Q: The target is the protease inhibitor Inh from Pseudomonas.

Target sequence: MASSLVLPSRESLAGQWQLSSSSSPARTCVLELAAQPPMLTGDLECATELLGERPSGWEPTPDGLWLFDQQGSGLVHLNRDGAGYSVSRQQGELTLGRKSRD

Starting binder: SAEAELRALLEDYFRRFVRRYRKEIEKAKRDPAVREALRAMFERGVAILAEYYREEPGLDDSLANEYRRKLEALLQ

Co-folded model of the target and the binder:
């Protein structure tokens, strides 16, 4: 009971999202967060350019969302920011926001 | 119970945190800036989990402190 209120379910987060960086504001990467199986797909080459490494997975945390690589190592933790997620990095602010609908 | 629920959440979060940052945890043993960053990131999650249960009678900070100490042991 309490775990579903603290950690959003993968199903509630599943769908299309847009990854962008303030250092490359014209570039927006459309990603698919799949719930079952839990994986990250979509424009992964775009995401690799923004992240510096290729993401393969995602999972919610109490204060945000992890993106991680094929070996399971964390690439970035984005913090809750309104209806989406963001984090400030040395290279600029990275933002993950929902694509309204497909 | 509330204690058992919180322990399960903290244990799951701890295990996932260690998996995601295993390389940084090893680096933290020799790099205080990495150690502080990991400590701060872990604390944000622990604080949220503990806050969700703050009004439960009979539940204090001891369980959250147990997991803070588990992380500190890995950072040494």
């Amino acid at each position: 009971m309490a775990s579903s209120l603290v950690l959003p379910s993968r199903e509630s987060l599943a769908g299309q999202w847009q990854l962008s960086s303030s250092s490359s504001p014209a570039r927006t990467c459309v990603l698919e967060l799949a719930a079952q199986p839990p994986m990250l797909t979509g424009d992964l080459e775009c995401a690799t350019e923004l992240l510096g490494e290729r993401p393969s997975g995602w999972e919610p945390t109490p204060d945000g969302l992890w993106l991680f690589d094929q070996q399971g190592s964390g690439l970035v933790h984005l913090n809750r920011d309104g209806a989406g997620y963001s984090v400030s990095r040395q290279q600029g602010e990275l933002t993950l926001g929902r694509k309204s609908r497909d | 119970s509330a204690e058992a629920e919180l322990r399960a959440l903290l244990e799951d979060y701890f295990r996932r945190f260690v998996r995601r940052y295993r390389k940084e945890i090893e680096k933290a043993k020799r790099d205080p800036a990495v150690r502080e960053a990991l400590r701060a990131m872990f604390e944000r999650g622990v604080a949220i989990l503990a806050e969700y249960y703050r009004e439960e009678p009979g539940l204090d900070d001891s369980l959250a402190n147990e997991y803070r100490r588990k992380l500190e042991a890995l950072l040494q």

A: Every structure and outcome here is a computer prediction, with no experiment to confirm it.

Q: Round one changes the binder's arginine 44 to isoleucine, in helix 2. The arginine forms a salt bridge with target Asp63. Is the variant predicted to bind worse?

A: Yes, far worse. No reliable binding arrangement emerges, probably because isoleucine cannot pair with the negative charge.

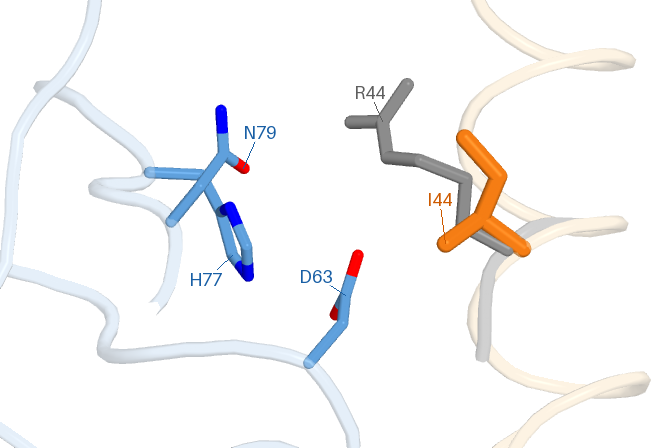
Arginine 44 (gray) to isoleucine (orange), overlaid on the earlier pose, with target Asp63, His77 and Asn79 in blue. In every panel, a dashed line is a polar contact in that particular model; some don't hold up in repeat predictions, and the text doesn't count them.

Q: In helix 1, binder Tyr13 rests against target Pro62 and Trp66. Should tyrosine 13 to phenylalanine go into affinity maturation?

A: No, it seems to undermine predicted binding severely. The binder's placement becomes uncertain. Only a hydroxyl is removed, and the contacts don't explain why it matters so much.

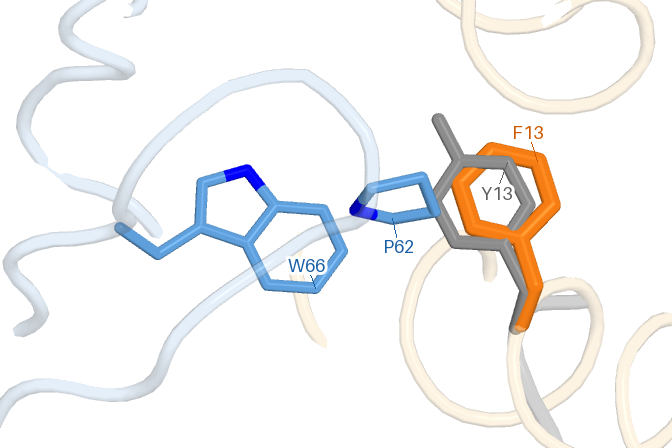
Tyrosine 13 to phenylalanine, overlaid on the earlier pose, with target Pro62 and Trp66.

Q: Binder Arg22, in helix 1, hydrogen-bonds to target Ser73. Would arginine 22 to glycine be expected to raise or lower binding?

A: Lower it, most likely. The complex is no longer well defined. Glycine cannot make that side-chain bond and may also loosen the helix.

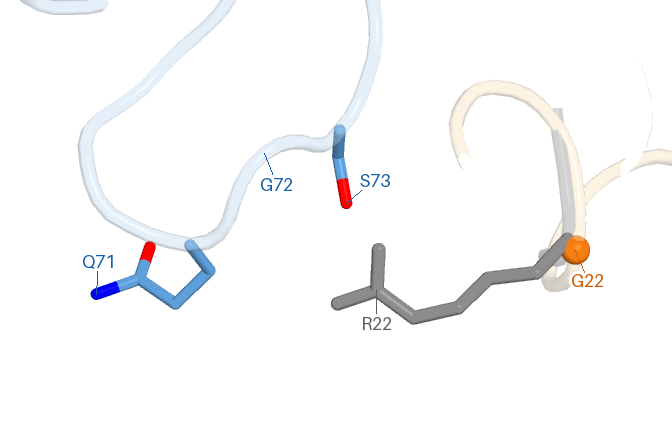
Arginine 22 to glycine, overlaid on the earlier pose, with target Gln71, Gly72 and Ser73.

Q: Binder Ile48, in helix 2, lies against target Pro62 and Asp63. With isoleucine 48 to methionine as the only difference, would binding stay the same?

A: No, it is predicted to fall sharply, with no dependable fit. This spot may prefer a compact, branched side chain to a long, flexible one.

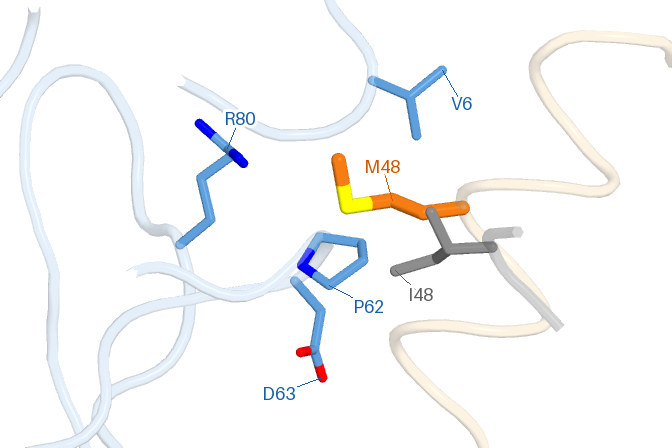
Isoleucine 48 to methionine, with target Val6, Pro62, Asp63 and Arg80.

Q: Next is arginine 20 to glutamine, in helix 1. On the target, this arginine pairs with Glu59, touches Trp66 and Phe68, and hydrogen-bonds to the backbones of Gly72 and Gly74. Is predicted binding worse?

A: Yes, much worse, and the binder finds no clear position. Glutamine probably lacks the charge and reach to hold that patch.

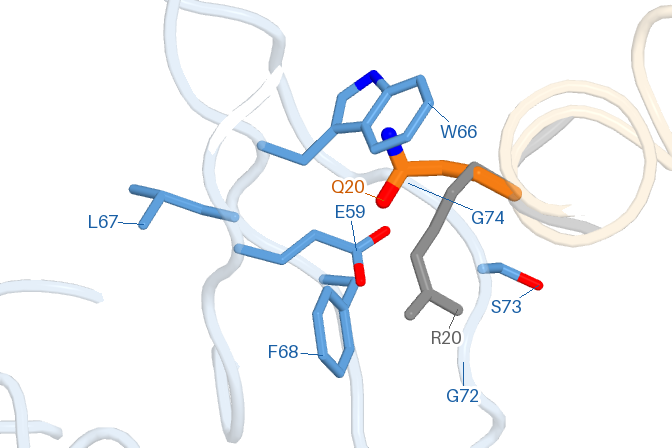
Arginine 20 to glutamine, overlaid on the earlier pose, with target Glu59, Trp66, Phe68, Gly72 and Gly74.

Q: This round combines lysine 23 to asparagine in helix 1 with leucine 49 to isoleucine in helix 2. The lysine grazes target Ser73, while the leucine meets target Val6 and Pro62. Should the pair go forward?

A: No, modelled binding suffers badly, leaving no trustworthy contacts. Isoleucine's branching may fit poorly, or asparagine may weaken the helix, but their effects can't be separated.

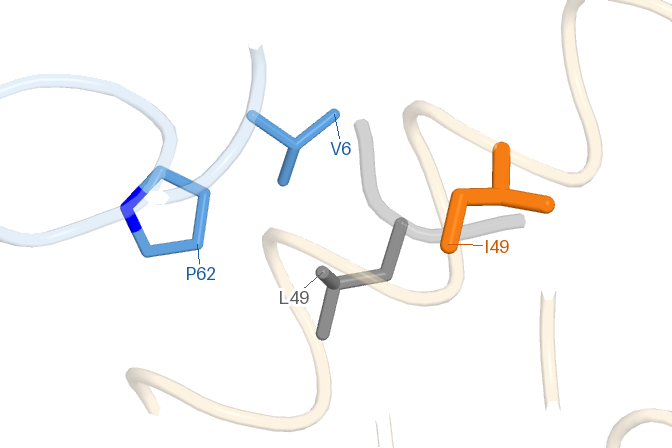
Leucine 49 to isoleucine, with target Val6 and Pro62.

Q: Binder Gly45, in helix 2, just brushes target Pro62. Would glycine 45 to tyrosine raise or lower predicted binding?

A: Lower it greatly, most likely. No convincing complex forms, which suggests too little room for an aromatic ring.

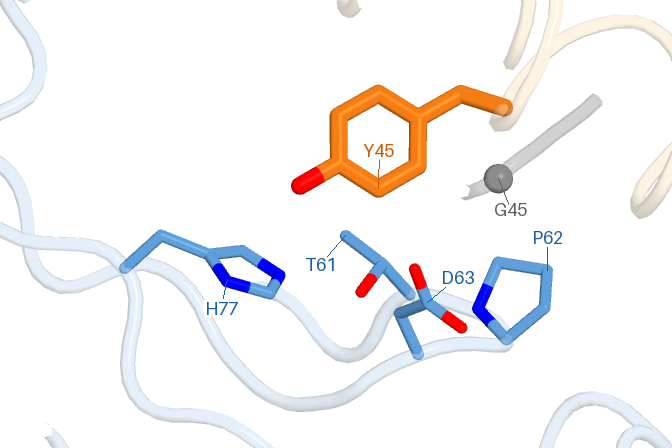
Glycine 45 to tyrosine, with target Thr61, Pro62, Asp63 and His77.

Q: Would binding stay the same with only leucine 49 to methionine, where the binder meets target Val6 and Pro62?

A: No, a large decrease is expected. The docking becomes unreliable, so hydrophobicity alone seems insufficient without leucine's shape.

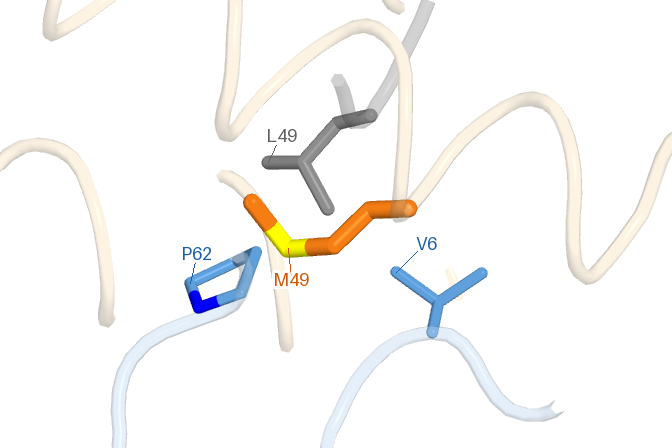
Leucine 49 to methionine, with target Val6 and Pro62.

Q: Binder Leu9, in helix 1, touches target Ser3. Is leucine 9 to phenylalanine expected to bind worse?

A: Yes, far worse, with no settled placement. The rigid ring may crowd the target's N-terminal stretch.

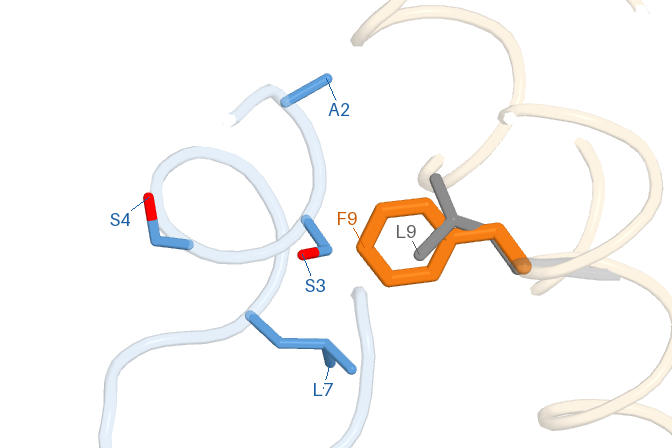
Leucine 9 to phenylalanine, overlaid on the earlier pose, with target Ala2, Ser3, Ser4 and Leu7.

Q: Should arginine 44 to leucine, replacing the salt-bridge partner of target Asp63, go into affinity maturation?

A: No, it appears to damage predicted binding heavily. As with isoleucine, the arrangement is uncertain, and the lost charge pair is the likely common cause.

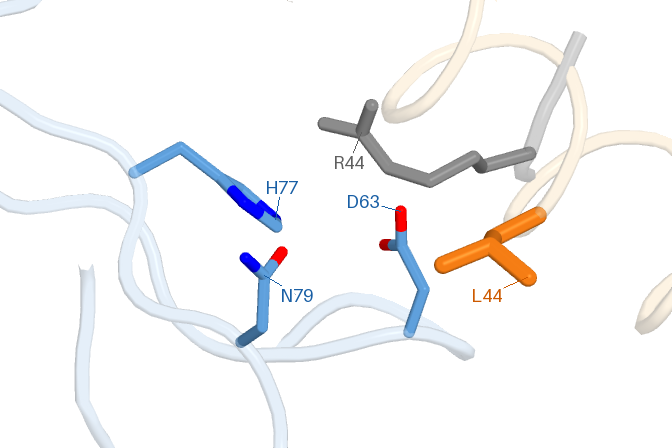
Arginine 44 to leucine, with target Asp63, His77 and Asn79.

Q: Would leucine 49 to phenylalanine, at the contact with target Val6 and Pro62, raise or lower binding?

A: Lower it steeply, by the prediction. No secure fit appears. Every replacement so far points to a patch matched to leucine's size and shape, and the starting design is still the incumbent.

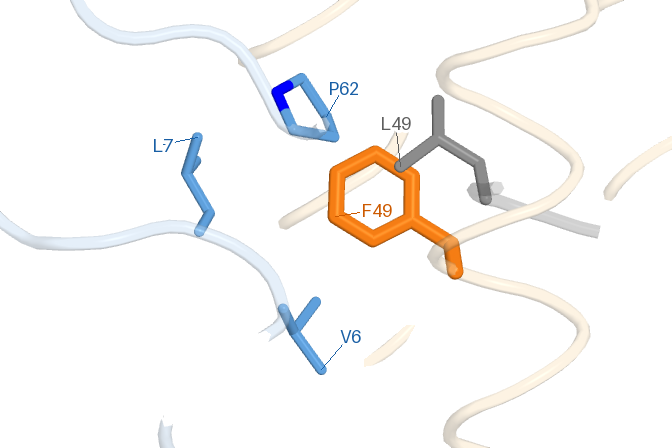
Leucine 49 to phenylalanine, with target Val6, Leu7 and Pro62.

Q: Binder Met41, in helix 2, has no lasting contact with the target. With only methionine 41 to arginine, would binding stay the same?

A: No, predicted binding increases greatly, and this becomes the incumbent. Arg41 forms a salt bridge with target Asp63, lies against target His77, and hydrogen-bonds to that histidine and target Asn79. A long, positive side chain probably suits this polar, acidic patch.

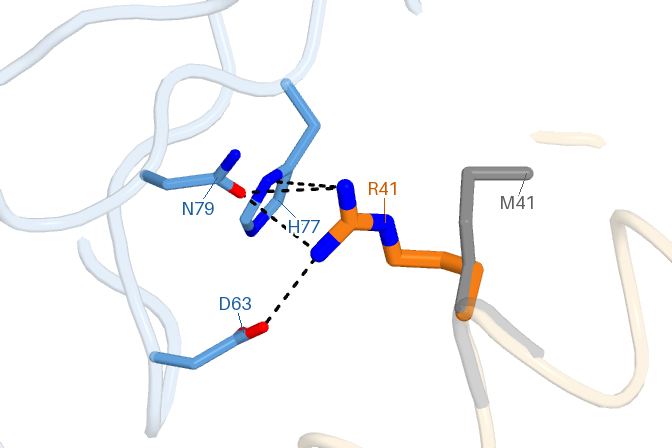
Methionine 41 to arginine, with target Asp63, His77 and Asn79.

Q: Is glycine 45 to alanine, where the binder skims target Pro62, predicted to bind worse?

A: No, better, so it joins Arg41 in the incumbent. Ala45 now sits against Pro62. Its methyl plausibly fills a gap too small for tyrosine and may steady the helix.

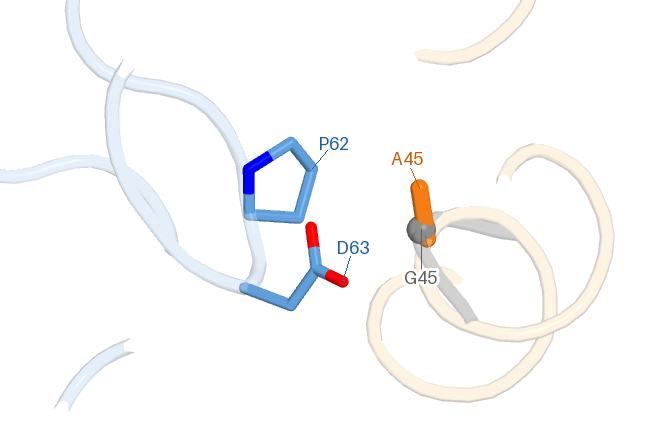
Glycine 45 to alanine, with target Pro62 and Asp63.

Q: Binder Ala47, in helix 2, makes no consistent target contact. Should alanine 47 to arginine go forward?

A: It's optional, since predicted binding seems unaffected, and the incumbent keeps alanine. Arg47 doesn't engage the target either, which probably explains this. Binder Arg22 gains a hydrogen bond to the backbone of target Gln71, without evident benefit.

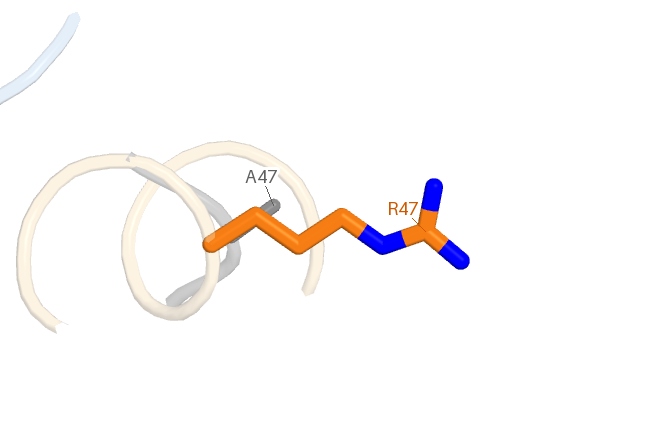
Alanine 47 to arginine, with no target residue close enough to show.

Q: Binder Arg41 engages target Asp63, His77 and Asn79. Would arginine 41 to lysine raise or lower binding?

A: Neither, as predicted binding is about unchanged, and arginine stays. Lys41 holds no persistent target contact, though binder Arg44 now presses against Asp63. The gain over methionine may therefore owe more to positive charge than to arginine's particular bonds.

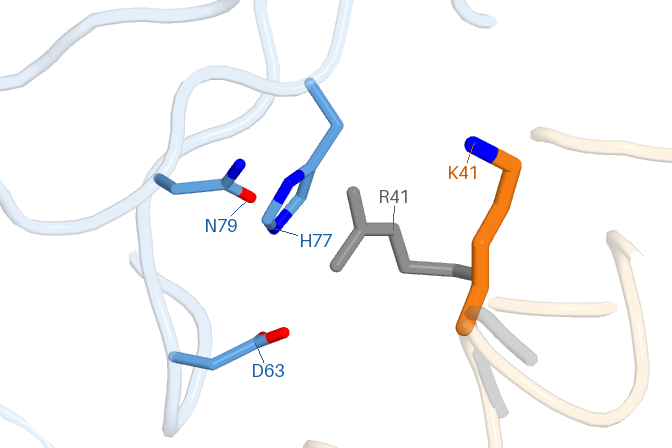
Arginine 41 to lysine, with target Asp63, His77 and Asn79.

Q: Binder Val46, in helix 2, lacks a stable target contact. With only valine 46 to isoleucine, would binding stay the same?

A: Yes, it is expected to, and valine stays. Ile46 also remains off the interface, where an extra carbon probably matters little. Binder Tyr52 adds a hydrogen bond to the backbone of target Ser3, to no clear effect.

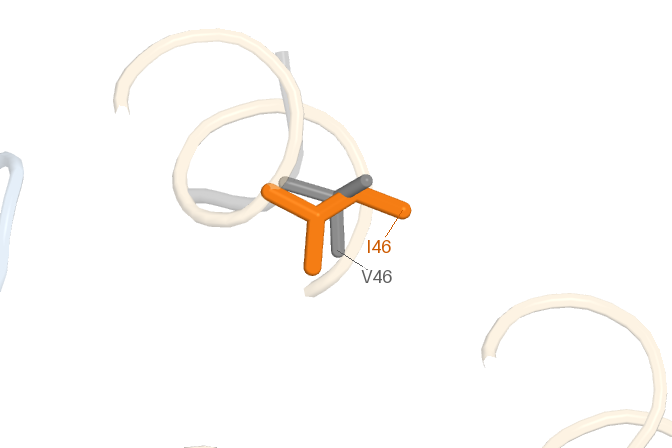
Valine 46 to isoleucine, with no target residue close enough to show.

Q: Now come phenylalanine 14 to leucine in helix 1 and proline 57 to tyrosine in helix 2. Neither original residue regularly touches the target. Is the variant predicted to bind worse?

A: No, better, and both changes enter the incumbent. Neither new residue engages the target, so contacts don't explain the gain. The binder's own packing or helix stability may improve, but neither change can be credited alone.

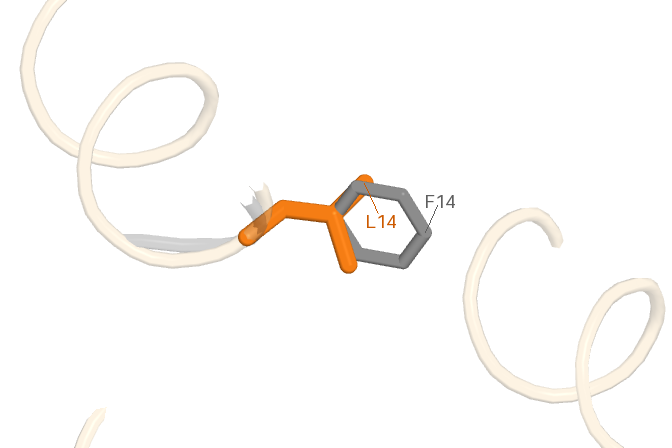
Phenylalanine 14 to leucine, with no target residue close enough to show.

Q: In this incumbent, Arg41 touches and hydrogen-bonds to target His77, and Ala45 meets target Pro62. Should arginine 41 to histidine with alanine 45 to valine go into affinity maturation?

A: No, the pair seems to weaken predicted binding. His41 touches His77 and hydrogen-bonds to target Asp63, while Val45 contacts Pro62 and Asp63. However, binder Tyr13 loses target Pro62 and Trp66, and binder Arg16 also loses Trp66. Valine's bulk may push helix 1 away, or histidine may supply too little charge, but neither effect is isolated.

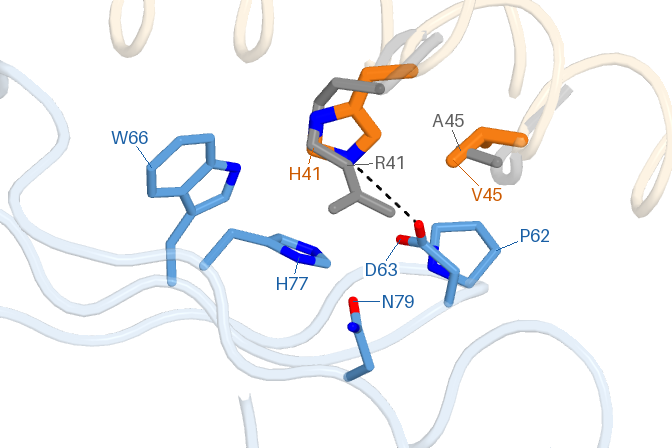
Arginine 41 to histidine and alanine 45 to valine, with target Pro62, Asp63, Trp66, His77 and Asn79.

Q: Which design is best overall?

A: The one carrying Leu14, Arg41, Ala45 and Tyr57. It is predicted to bind far better than the start, with a confidently modelled interface.

Final binder: SAEAELRALLEDYLRRFVRRYRKEIEKAKRDPAVREALRARFERAVAILAEYYREEYGLDDSLANEYRRKLEALLQ

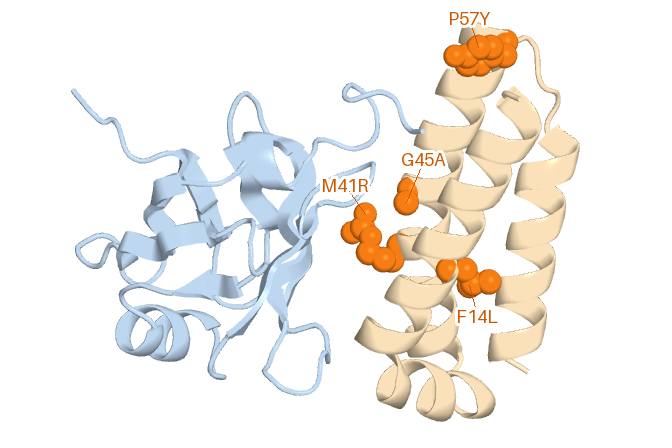
The final complex, with the target pale blue, the binder pale orange and side chains that differ from the start as orange spheres.

Q: What does this target want from a binder?

A: The predictions favor positive side chains facing its acidic residues: binder Arg20 at target Glu59, binder Arg44 at target Asp63, and arginine or lysine nearby at binder position 41.

They also favor a close fit around target Pro62 and Trp66, supplied by binder Tyr13, a small Ala45, and branched Ile48 and Leu49, with binder Leu9 at the target's N-terminus. Binder Arg16, Phe17 and Tyr21 also surround Trp66, and binder Tyr52 covers target Ser3 and Val6, though no round varies those four.

The predictions argue against removing the charge at binder positions 20 or 44, dropping the hydroxyl at 13, placing glycine at 22, putting aromatic rings at 9, 45 or 49, and reshaping the hydrophobic side chains at 48 and 49, even conservatively.